How do you grip a site that is crowded with positive charge but offers only small nonpolar patches? On this ArsR family transcriptional regulator, an arginine-rich loop lay beside a helical surface of mixed polarity, and any charge an antibody Fv buried there would need partners to replace the displaced water. All structures and binding outcomes here were computed, and none was measured.

Target: MSQEVLERLREASVPVFGNRYRAELMLALASADGRGVCLGDLAVARQVQASVYHAPMRALVEAGLARKLPRTVGERRRWYRRSDDDALWQCLADLLSRLAQAPVPMRVG

Starting Fv: VH: QVQLVQSGAEVKKPGSSVKVSCKASGYTFTDSDIEWVRQAPGQGLEWMGIIFLDDGKTDYNQRFKGRVTITADESTSTAYMELSSLRSEDTAVYYCAREDRETETDLGLWGQGTLVTVSS VL: DIVMTQTPLSLSVTPGQPASISCRSSQSLLLGLGNSDLHWYLQKPGQSPQLLIYEVSNRASGVPDRFSGSGSGTDFTLKISRVEAEDVGVYYCMQAIQNPVTFGQGTKLEIK

In silico complex, binder last:
Amino acid sequence: MSQEVLERLREASVPVFGNRYRAELMLALASADGRGVCLGDLAVARQVQASVYHAPMRALVEAGLARKLPRTVGERRRWYRRSDDDALWQCLADLLSRLAQAPVPMRVG
Amino acid sequence: QVQLVQSGAEVKKPGSSVKVSCKASGYTFTDSDIEWVRQAPGQGLEWMGIIFLDDGKTDYNQRFKGRVTITADESTSTAYMELSSLRSEDTAVYYCAREDRETETDLGLWGQGTLVTVSS
Amino acid sequence: DIVMTQTPLSLSVTPGQPASISCRSSQSLLLGLGNSDLHWYLQKPGQSPQLLIYEVSNRASGVPDRFSGSGSGTDFTLKISRVEAEDVGVYYCMQAIQNPVTFGQGTKLEIK
Repeated sequence: MSQEVLERLREASVPVFGNRYRAELMLALASADGRGVCLGDLAVARQVQASVYHAPMRALVEAGLARKLPRTVGERRRWYRRSDDDALWQCLADLLSRLAQAPVPMRVG
Repeated sequence: QVQLVQSGAEVKKPGSSVKVSCKASGYTFTDSDIEWVRQAPGQGLEWMGIIFLDDGKTDYNQRFKGRVTITADESTSTAYMELSSLRSEDTAVYYCAREDRETETDLGLWGQGTLVTVSS
Repeated sequence: DIVMTQTPLSLSVTPGQPASISCRSSQSLLLGLGNSDLHWYLQKPGQSPQLLIYEVSNRASGVPDRFSGSGSGTDFTLKISRVEAEDVGVYYCMQAIQNPVTFGQGTKLEIK
């Protein structure tokens, strides 16, 4: 994902989802294979502090859109996965893709 | 508030055992694992072991294997650490800890500590 | 066991001046995607340890931005840009990439 596309998502994420990082986090959940999403690894990949993801992920878990996976002896880091509602997540993924492509109107300020 | 409150200080003789309790409150007890760390007077931190509360499995620092037992009672939201065959070098403050509530980082929220003094 | 080595073991700093603490691990702490499993704790006098920095560079909640962390693999640094009186205590680095979890020896920070 280009930096330009990522910034477009962040700008749209505030008015649409109420958090600058929720759209990219949802897209990461939608596109994750296998284990899901680890917030520390995502933060490294996106060159942000991991702290930007904690509140929006918690909100997704509270909403039932994501779930926290149990830890094991071999993996002490916390992983998250999208919910099992495939139809819902297909709709969300399509919405997020469209937001990433379309210019977001901005207030002149 | 999310808290870990430990049992009070103990004085023990060599060769005996101690069992320290760690009562959790402010969260669903099984949602976060409990770890134990000790600190001898004037010294650093030493990890003792963990109990994974979703399945009850444990993993111990091999320095203590055979002497340390970590258990939990879900009905009272309390974890326990038992150290047997006590020696004078086991004199330390014993801490329980869980992951940080916000970041979910290991050893992010700590109990107040329990001083165990082993002396004849 | 992964050995964590801190330097220096003691610092005495004039208020307002910077401080820097090094931590070296005997094995790589690299996780996938370039992240490292290295954390920093502060134990203030008479208190339990508290999480300061997690996964190298991320500040825990309520930790002021004068604290920063850097490094990768085996070499890590905690910096305090301007030391304040409340920063007094012992700083520990810690790894949890494998059990047993291990800590550095600690670095005691004092104010002149």

H: and L: mark the binder's heavy and light chains, and unprefixed residues belong to the target. Numbering is sequential along each chain. Each design was compared with the parent sequence, the best one up to that point.

## Design 1

Predicted engagement of the target by the L:L31D/L:N35H variant waned. In CDR-L1, L:L31 had rested against R77 and L:N35 against V44. Aspartate might seem a natural partner for arginine, but leucine can cover its aliphatic stem. No reliable pose emerged to confirm that explanation.

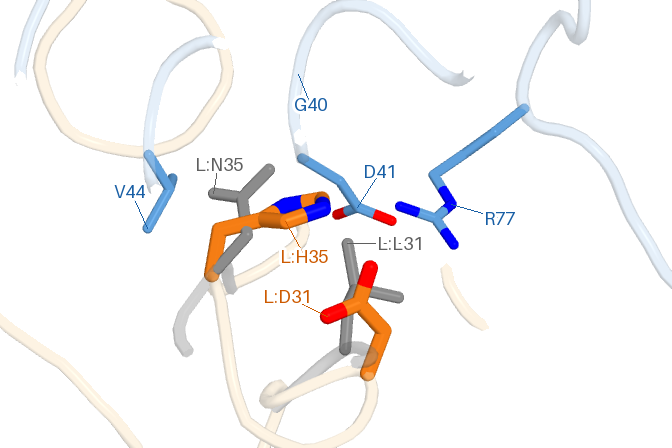
L:L31D/L:N35H overlaid on the parent pose, with old side chains gray, new ones orange, and target G40, D41, V44 and R77 blue. Each close-up shows one of several predicted models, with close polar atoms joined by dashes; the text counts only contacts that most of the models share.

## Design 2

The model suggested that H:D31W/L:N99I left affinity far lower than before. H:D31 had only grazed K68 and R78, while L:N99 in CDR-L3 had hydrogen-bonded to R76. The variant could not be placed with confidence, but hydrophobic replacements plausibly suited these charged neighbors poorly.

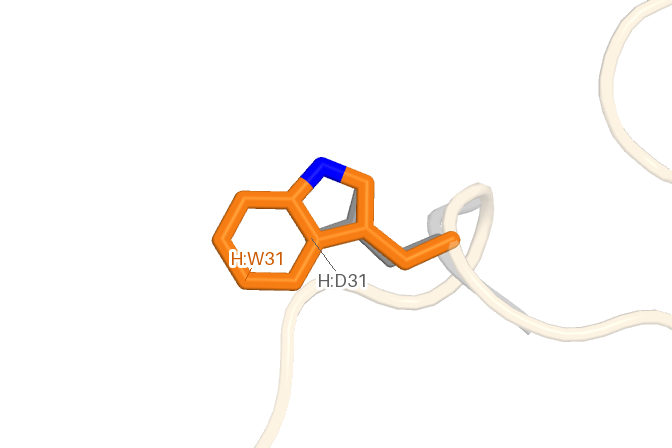
H:D31W overlaid on the parent pose, with no target residue near enough to draw.

## Design 3

The H:D31E/L:G34A substitutions were roughly neutral for predicted affinity and were not kept. Both positions stayed peripheral, near K68 and V44 respectively. The pose shifted, gaining an H:D106 salt bridge to R78 but losing light-chain packing on R77 and V44, changes that may have offset each other.

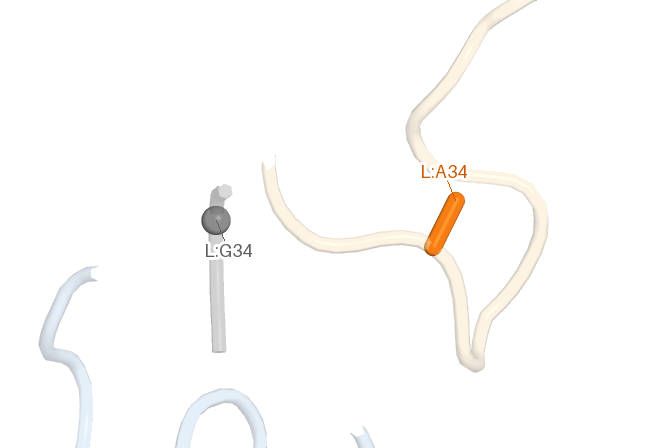
L:G34A with the parent overlaid on the new pose and no target residue in drawing range.

## Design 4

The modelled grip of the H:T103S/H:E104D variant tightened, making it the parent sequence. In CDR-H3, serine gave up most of threonine's contact with target H54. The shorter H:D104 kept the K68 salt bridge and Y80 hydrogen bond and now lay against R78, while H:E99 gained a salt bridge to R71. The trimmed loop may have seated better, though neither edit was tested alone.

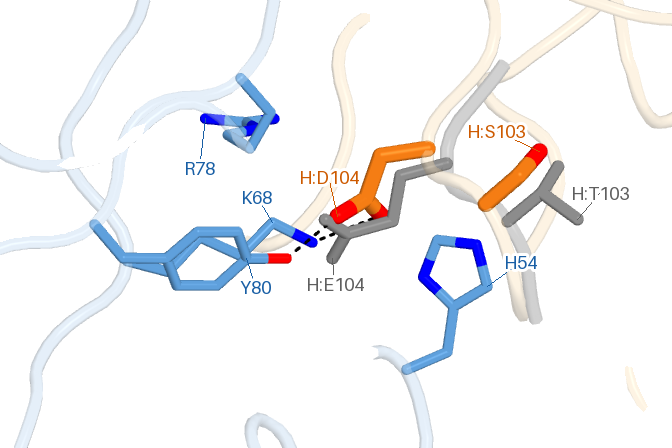
H:T103S/H:E104D with target H54, K68, R78 and Y80.

## Design 5

Computed engagement by the H:F52Y/H:D106V variant fell sharply. H:F52 in CDR-H2 had spanned R71, T72 and V73, whereas tyrosine, in a shifted pose, retained only R71. Valine lost the aspartate's salt bridges to R71 and R76 and offered no polar substitute, a likely cost.

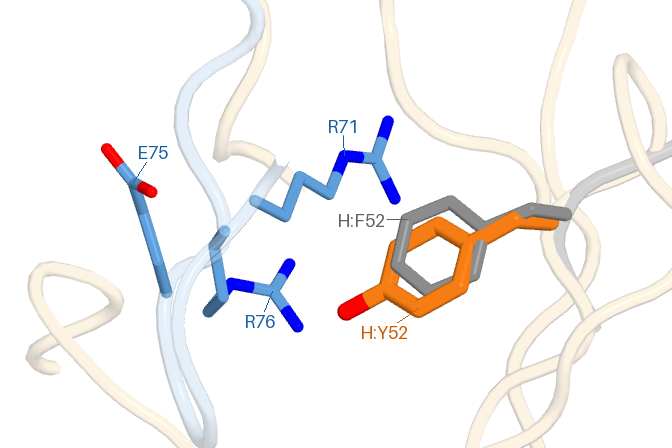
H:F52Y near R71, E75 and R76, with the parent overlaid on the new pose.

## Design 6

According to the model, H:E35A/L:Y54D left affinity much lower. H:E35 had paired with R76, and the framework residue L:Y54 had covered A50 and hydrogen-bonded to target H54. Losing either the acid or the ring could have hurt, but there was no trustworthy pose to inspect.

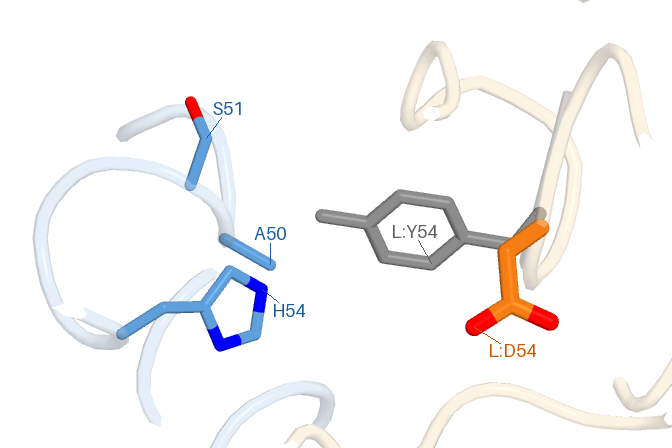
L:Y54D overlaid on the parent pose beside target A50, S51 and H54.

## Design 7

The H:F52Y/H:D104G substitutions reduced predicted affinity. The pose moved, and tyrosine again lost T72 and V73, although it hydrogen-bonded to the E75 backbone. Glycine surrendered the aspartate's hold on K68, R78 and Y80, probably more than the new bonds could repay.

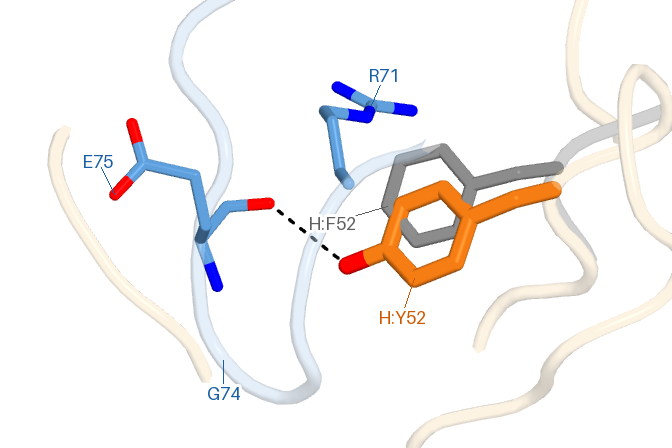
H:F52Y near R71, G74 and E75, with the parent overlaid on the new pose.

## Design 8

The predicted grip of the H:E99L/L:N35T variant loosened. H:E99 had bridged R71 and R78, but leucine found no lasting contact, and threonine only brushed V44. The Fv adopted a different pose, suggesting that the original side chains had helped orient it.

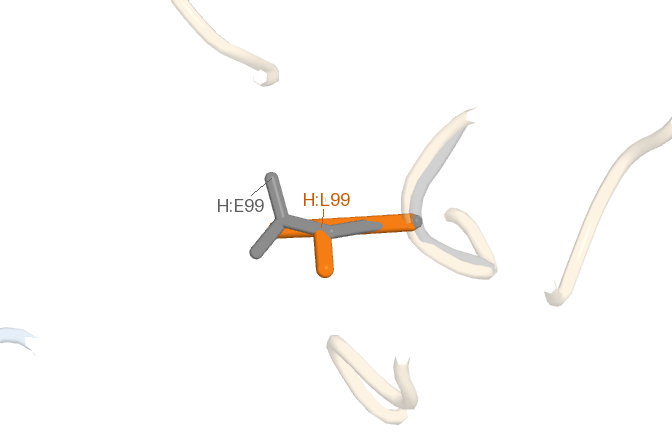
H:E99L with the parent overlaid on the new pose and no target residue close enough to show.

## Design 9

Modelled engagement by the H:D54H/H:D106S variant intensified, and both edits were carried forward. H:H54 sat against P70, as the aspartate had. H:S106 replaced the salt bridges to R71 and R76 with hydrogen bonds, while H:E35 gained a salt bridge to R71. With other acids already serving these arginines, a small neutral partner was apparently enough.

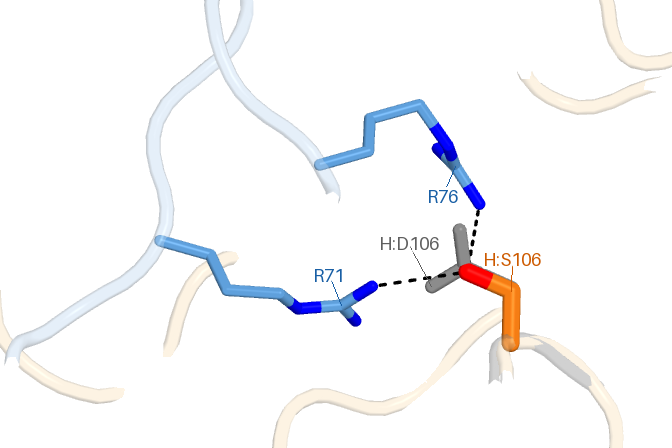
H:D106S with target R71 and R76.

## Design 10

The model indicated that H:R101P/L:L33A left affinity higher than before, so this became the parent sequence. H:R101 had made no stable contact, and proline merely skimmed R58. Alanine still touched D41, and the L:A96 backbone gained a hydrogen bond to R76. Removing a positive charge, stiffening CDR-H3 or placing less hydrophobic bulk by D41 might each have helped, but the contacts did not settle which.

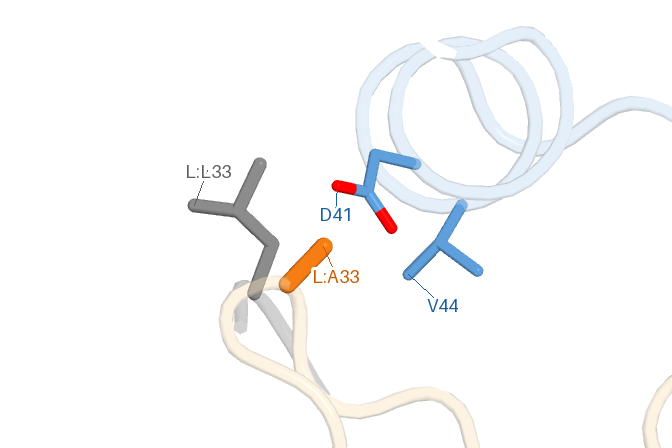
L:L33A with target D41 and V44.

## Design 11

The H:S103I/L:A96Y substitutions lowered computed affinity. Isoleucine lay against target H54, as serine did in this parent. Tyrosine hydrogen-bonded to R71 and R76, but H:S106 lost its bond to R76 and L:N35 lost its bond to D41. The added bulk may have displaced useful partners.

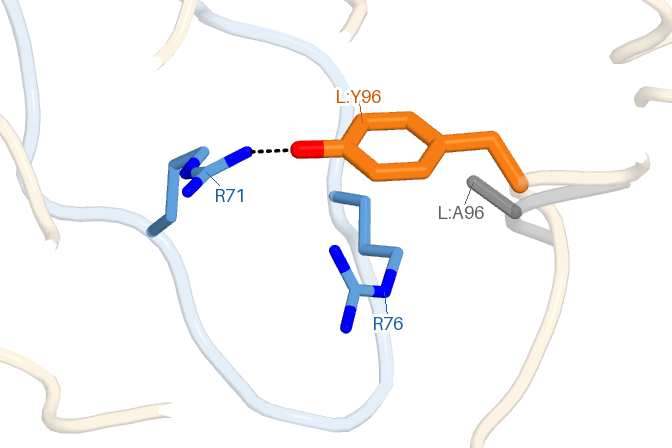
L:A96Y with target R71 and R76.

## Design 12

The expected grip of the H:D33Q/L:N58L variant loosened greatly. Glutamine reduced the CDR-H1 salt bridge with R71 to a hydrogen bond. In CDR-L2, leucine exchanged asparagine's bond to the A50 backbone for glancing contacts. The salt bridges from H:E35 to R71 and H:D104 to K68 also disappeared, so the cost probably spread beyond the edited positions.

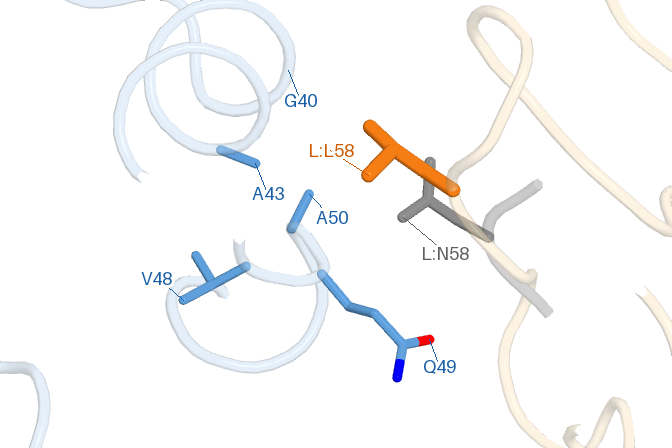
L:N58L with target G40, A43, V48, Q49 and A50.

## Design 13

Predicted engagement by the H:D33P/L:N35D variant dropped steeply. Proline removed an acid that had paired with R71, and aspartate put a negative charge where L:N35 had hydrogen-bonded to D41. Lost attraction and new repulsion were both plausible, though no dependable pose was obtained.

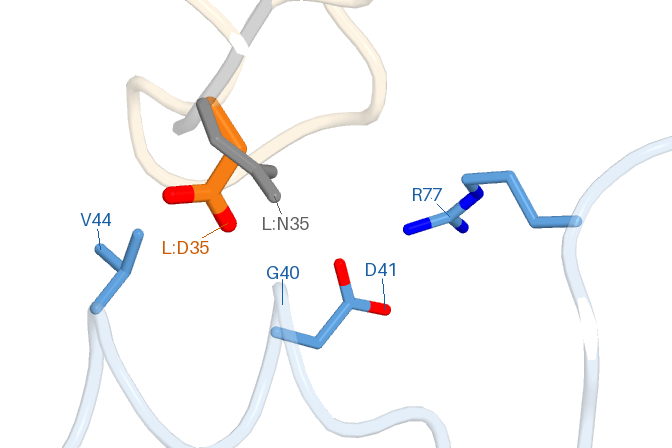
L:N35D overlaid on the parent pose beside G40, D41, V44 and R77.

## Design 14

The model suggested that H:D31E/L:A33V left affinity about where it was, and the parent sequence stayed. H:D31 had bonded to K68 and R78 through its backbone, and glutamate kept the R78 bond. Valine traded contact with D41 for a light touch on V44. Both positions seemed to tolerate conservative changes.

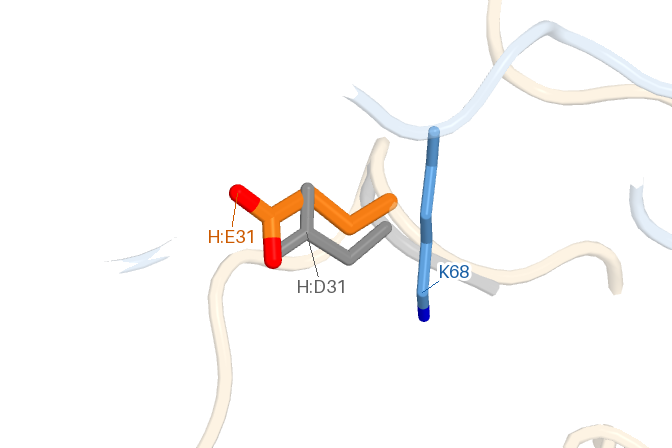
H:D31E with target K68.

## Design 15

The L:L31G/L:A33K substitutions greatly reduced predicted affinity. Lysine formed a salt bridge with D41 and reached R77, but glycine abandoned leucine's packing on that arginine. Heavy-chain contacts also rearranged, with H:E35 losing R71. The new interactions apparently could not make up for those lost.

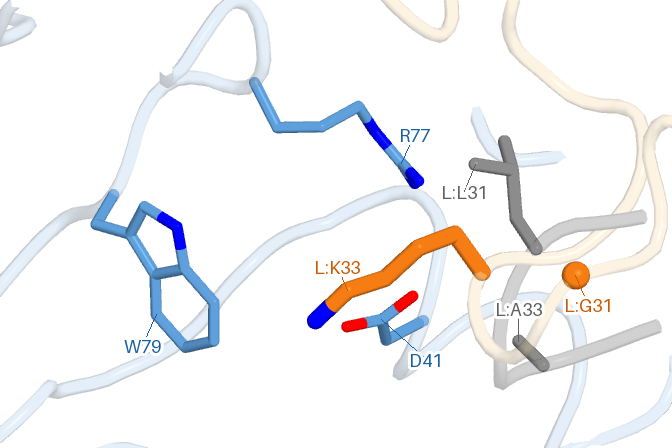
L:L31G/L:A33K near D41, R77 and W79, with the parent overlaid on the new pose.

## Design 16

The computed grip of the H:E102K/L:L31Y variant slackened severely. Lysine lost the backbone hydrogen bond that H:E102 had made to target H54. Tyrosine kept R77 and reached G40 and A50, but the pose shifted and the H:D104 salt bridge to K68 broke. Charge reversal near a basic surface, the larger ring, or both could have been responsible.

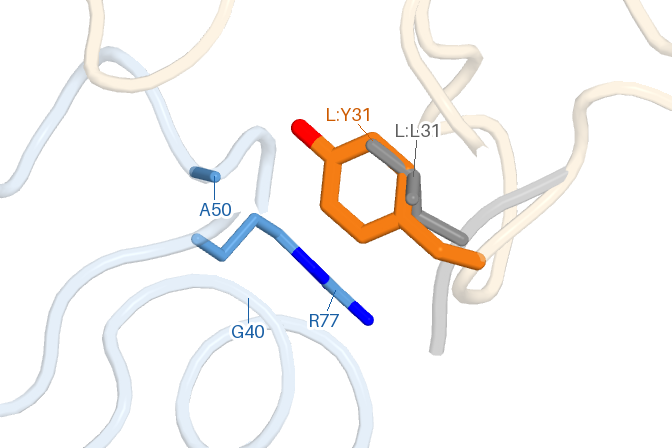
L:L31Y near G40, A50 and R77, with the parent overlaid on the new pose.

## What the predictions favored

Design 10 was the best overall, carrying H:D54H/H:R101P/H:T103S/H:E104D/H:D106S/L:L33A. It was predicted to bind far better than the start, with a confidently modelled interface.

Final Fv: VH: QVQLVQSGAEVKKPGSSVKVSCKASGYTFTDSDIEWVRQAPGQGLEWMGIIFLHDGKTDYNQRFKGRVTITADESTSTAYMELSSLRSEDTAVYYCAREDPESDTSLGLWGQGTLVTVSS VL: DIVMTQTPLSLSVTPGQPASISCRSSQSLLLGAGNSDLHWYLQKPGQSPQLLIYEVSNRASGVPDRFSGSGSGTDFTLKISRVEAEDVGVYYCMQAIQNPVTFGQGTKLEIK

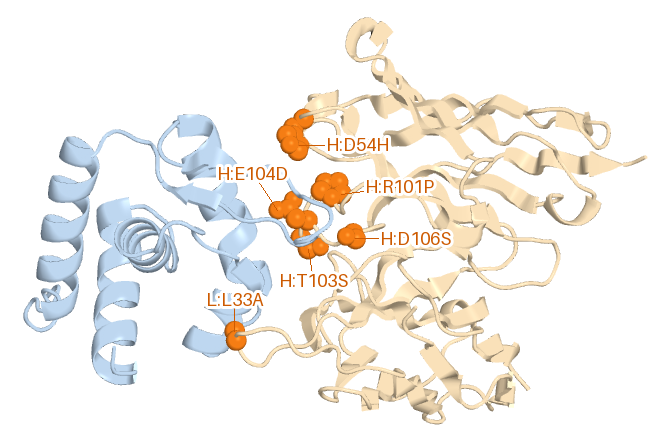
The final complex, with the target pale blue, the binder pale orange and side chains changed from the start as orange spheres.

Because the edits came in pairs, preferences at single positions remain inferences. The predictions favored well-placed acids: H:D33, H:E35 and H:E99 around R71, R76 and R78, and the short H:D104 against K68 and Y80. Placement seemed to matter more than total charge, since a design that shed two acids improved while H:S106 kept polar contact with the arginines.

Around that core, they favored nonpolar packing from H:F52 on R71 through V73 and from L:L31 on R77, with small residues at H:S103, L:A33 and L:A96. Neutral hydrogen bonders completed the interface, with L:N35 at D41, L:Y54 at target S51 and H54, L:N58 at A50 and L:N99 at R76.

The predictions disfavored removing the core acids, making polar partners hydrophobic, placing an acid beside D41 or putting lysine at H:E102. An attractive new contact often failed to pay when established ones were lost along the way.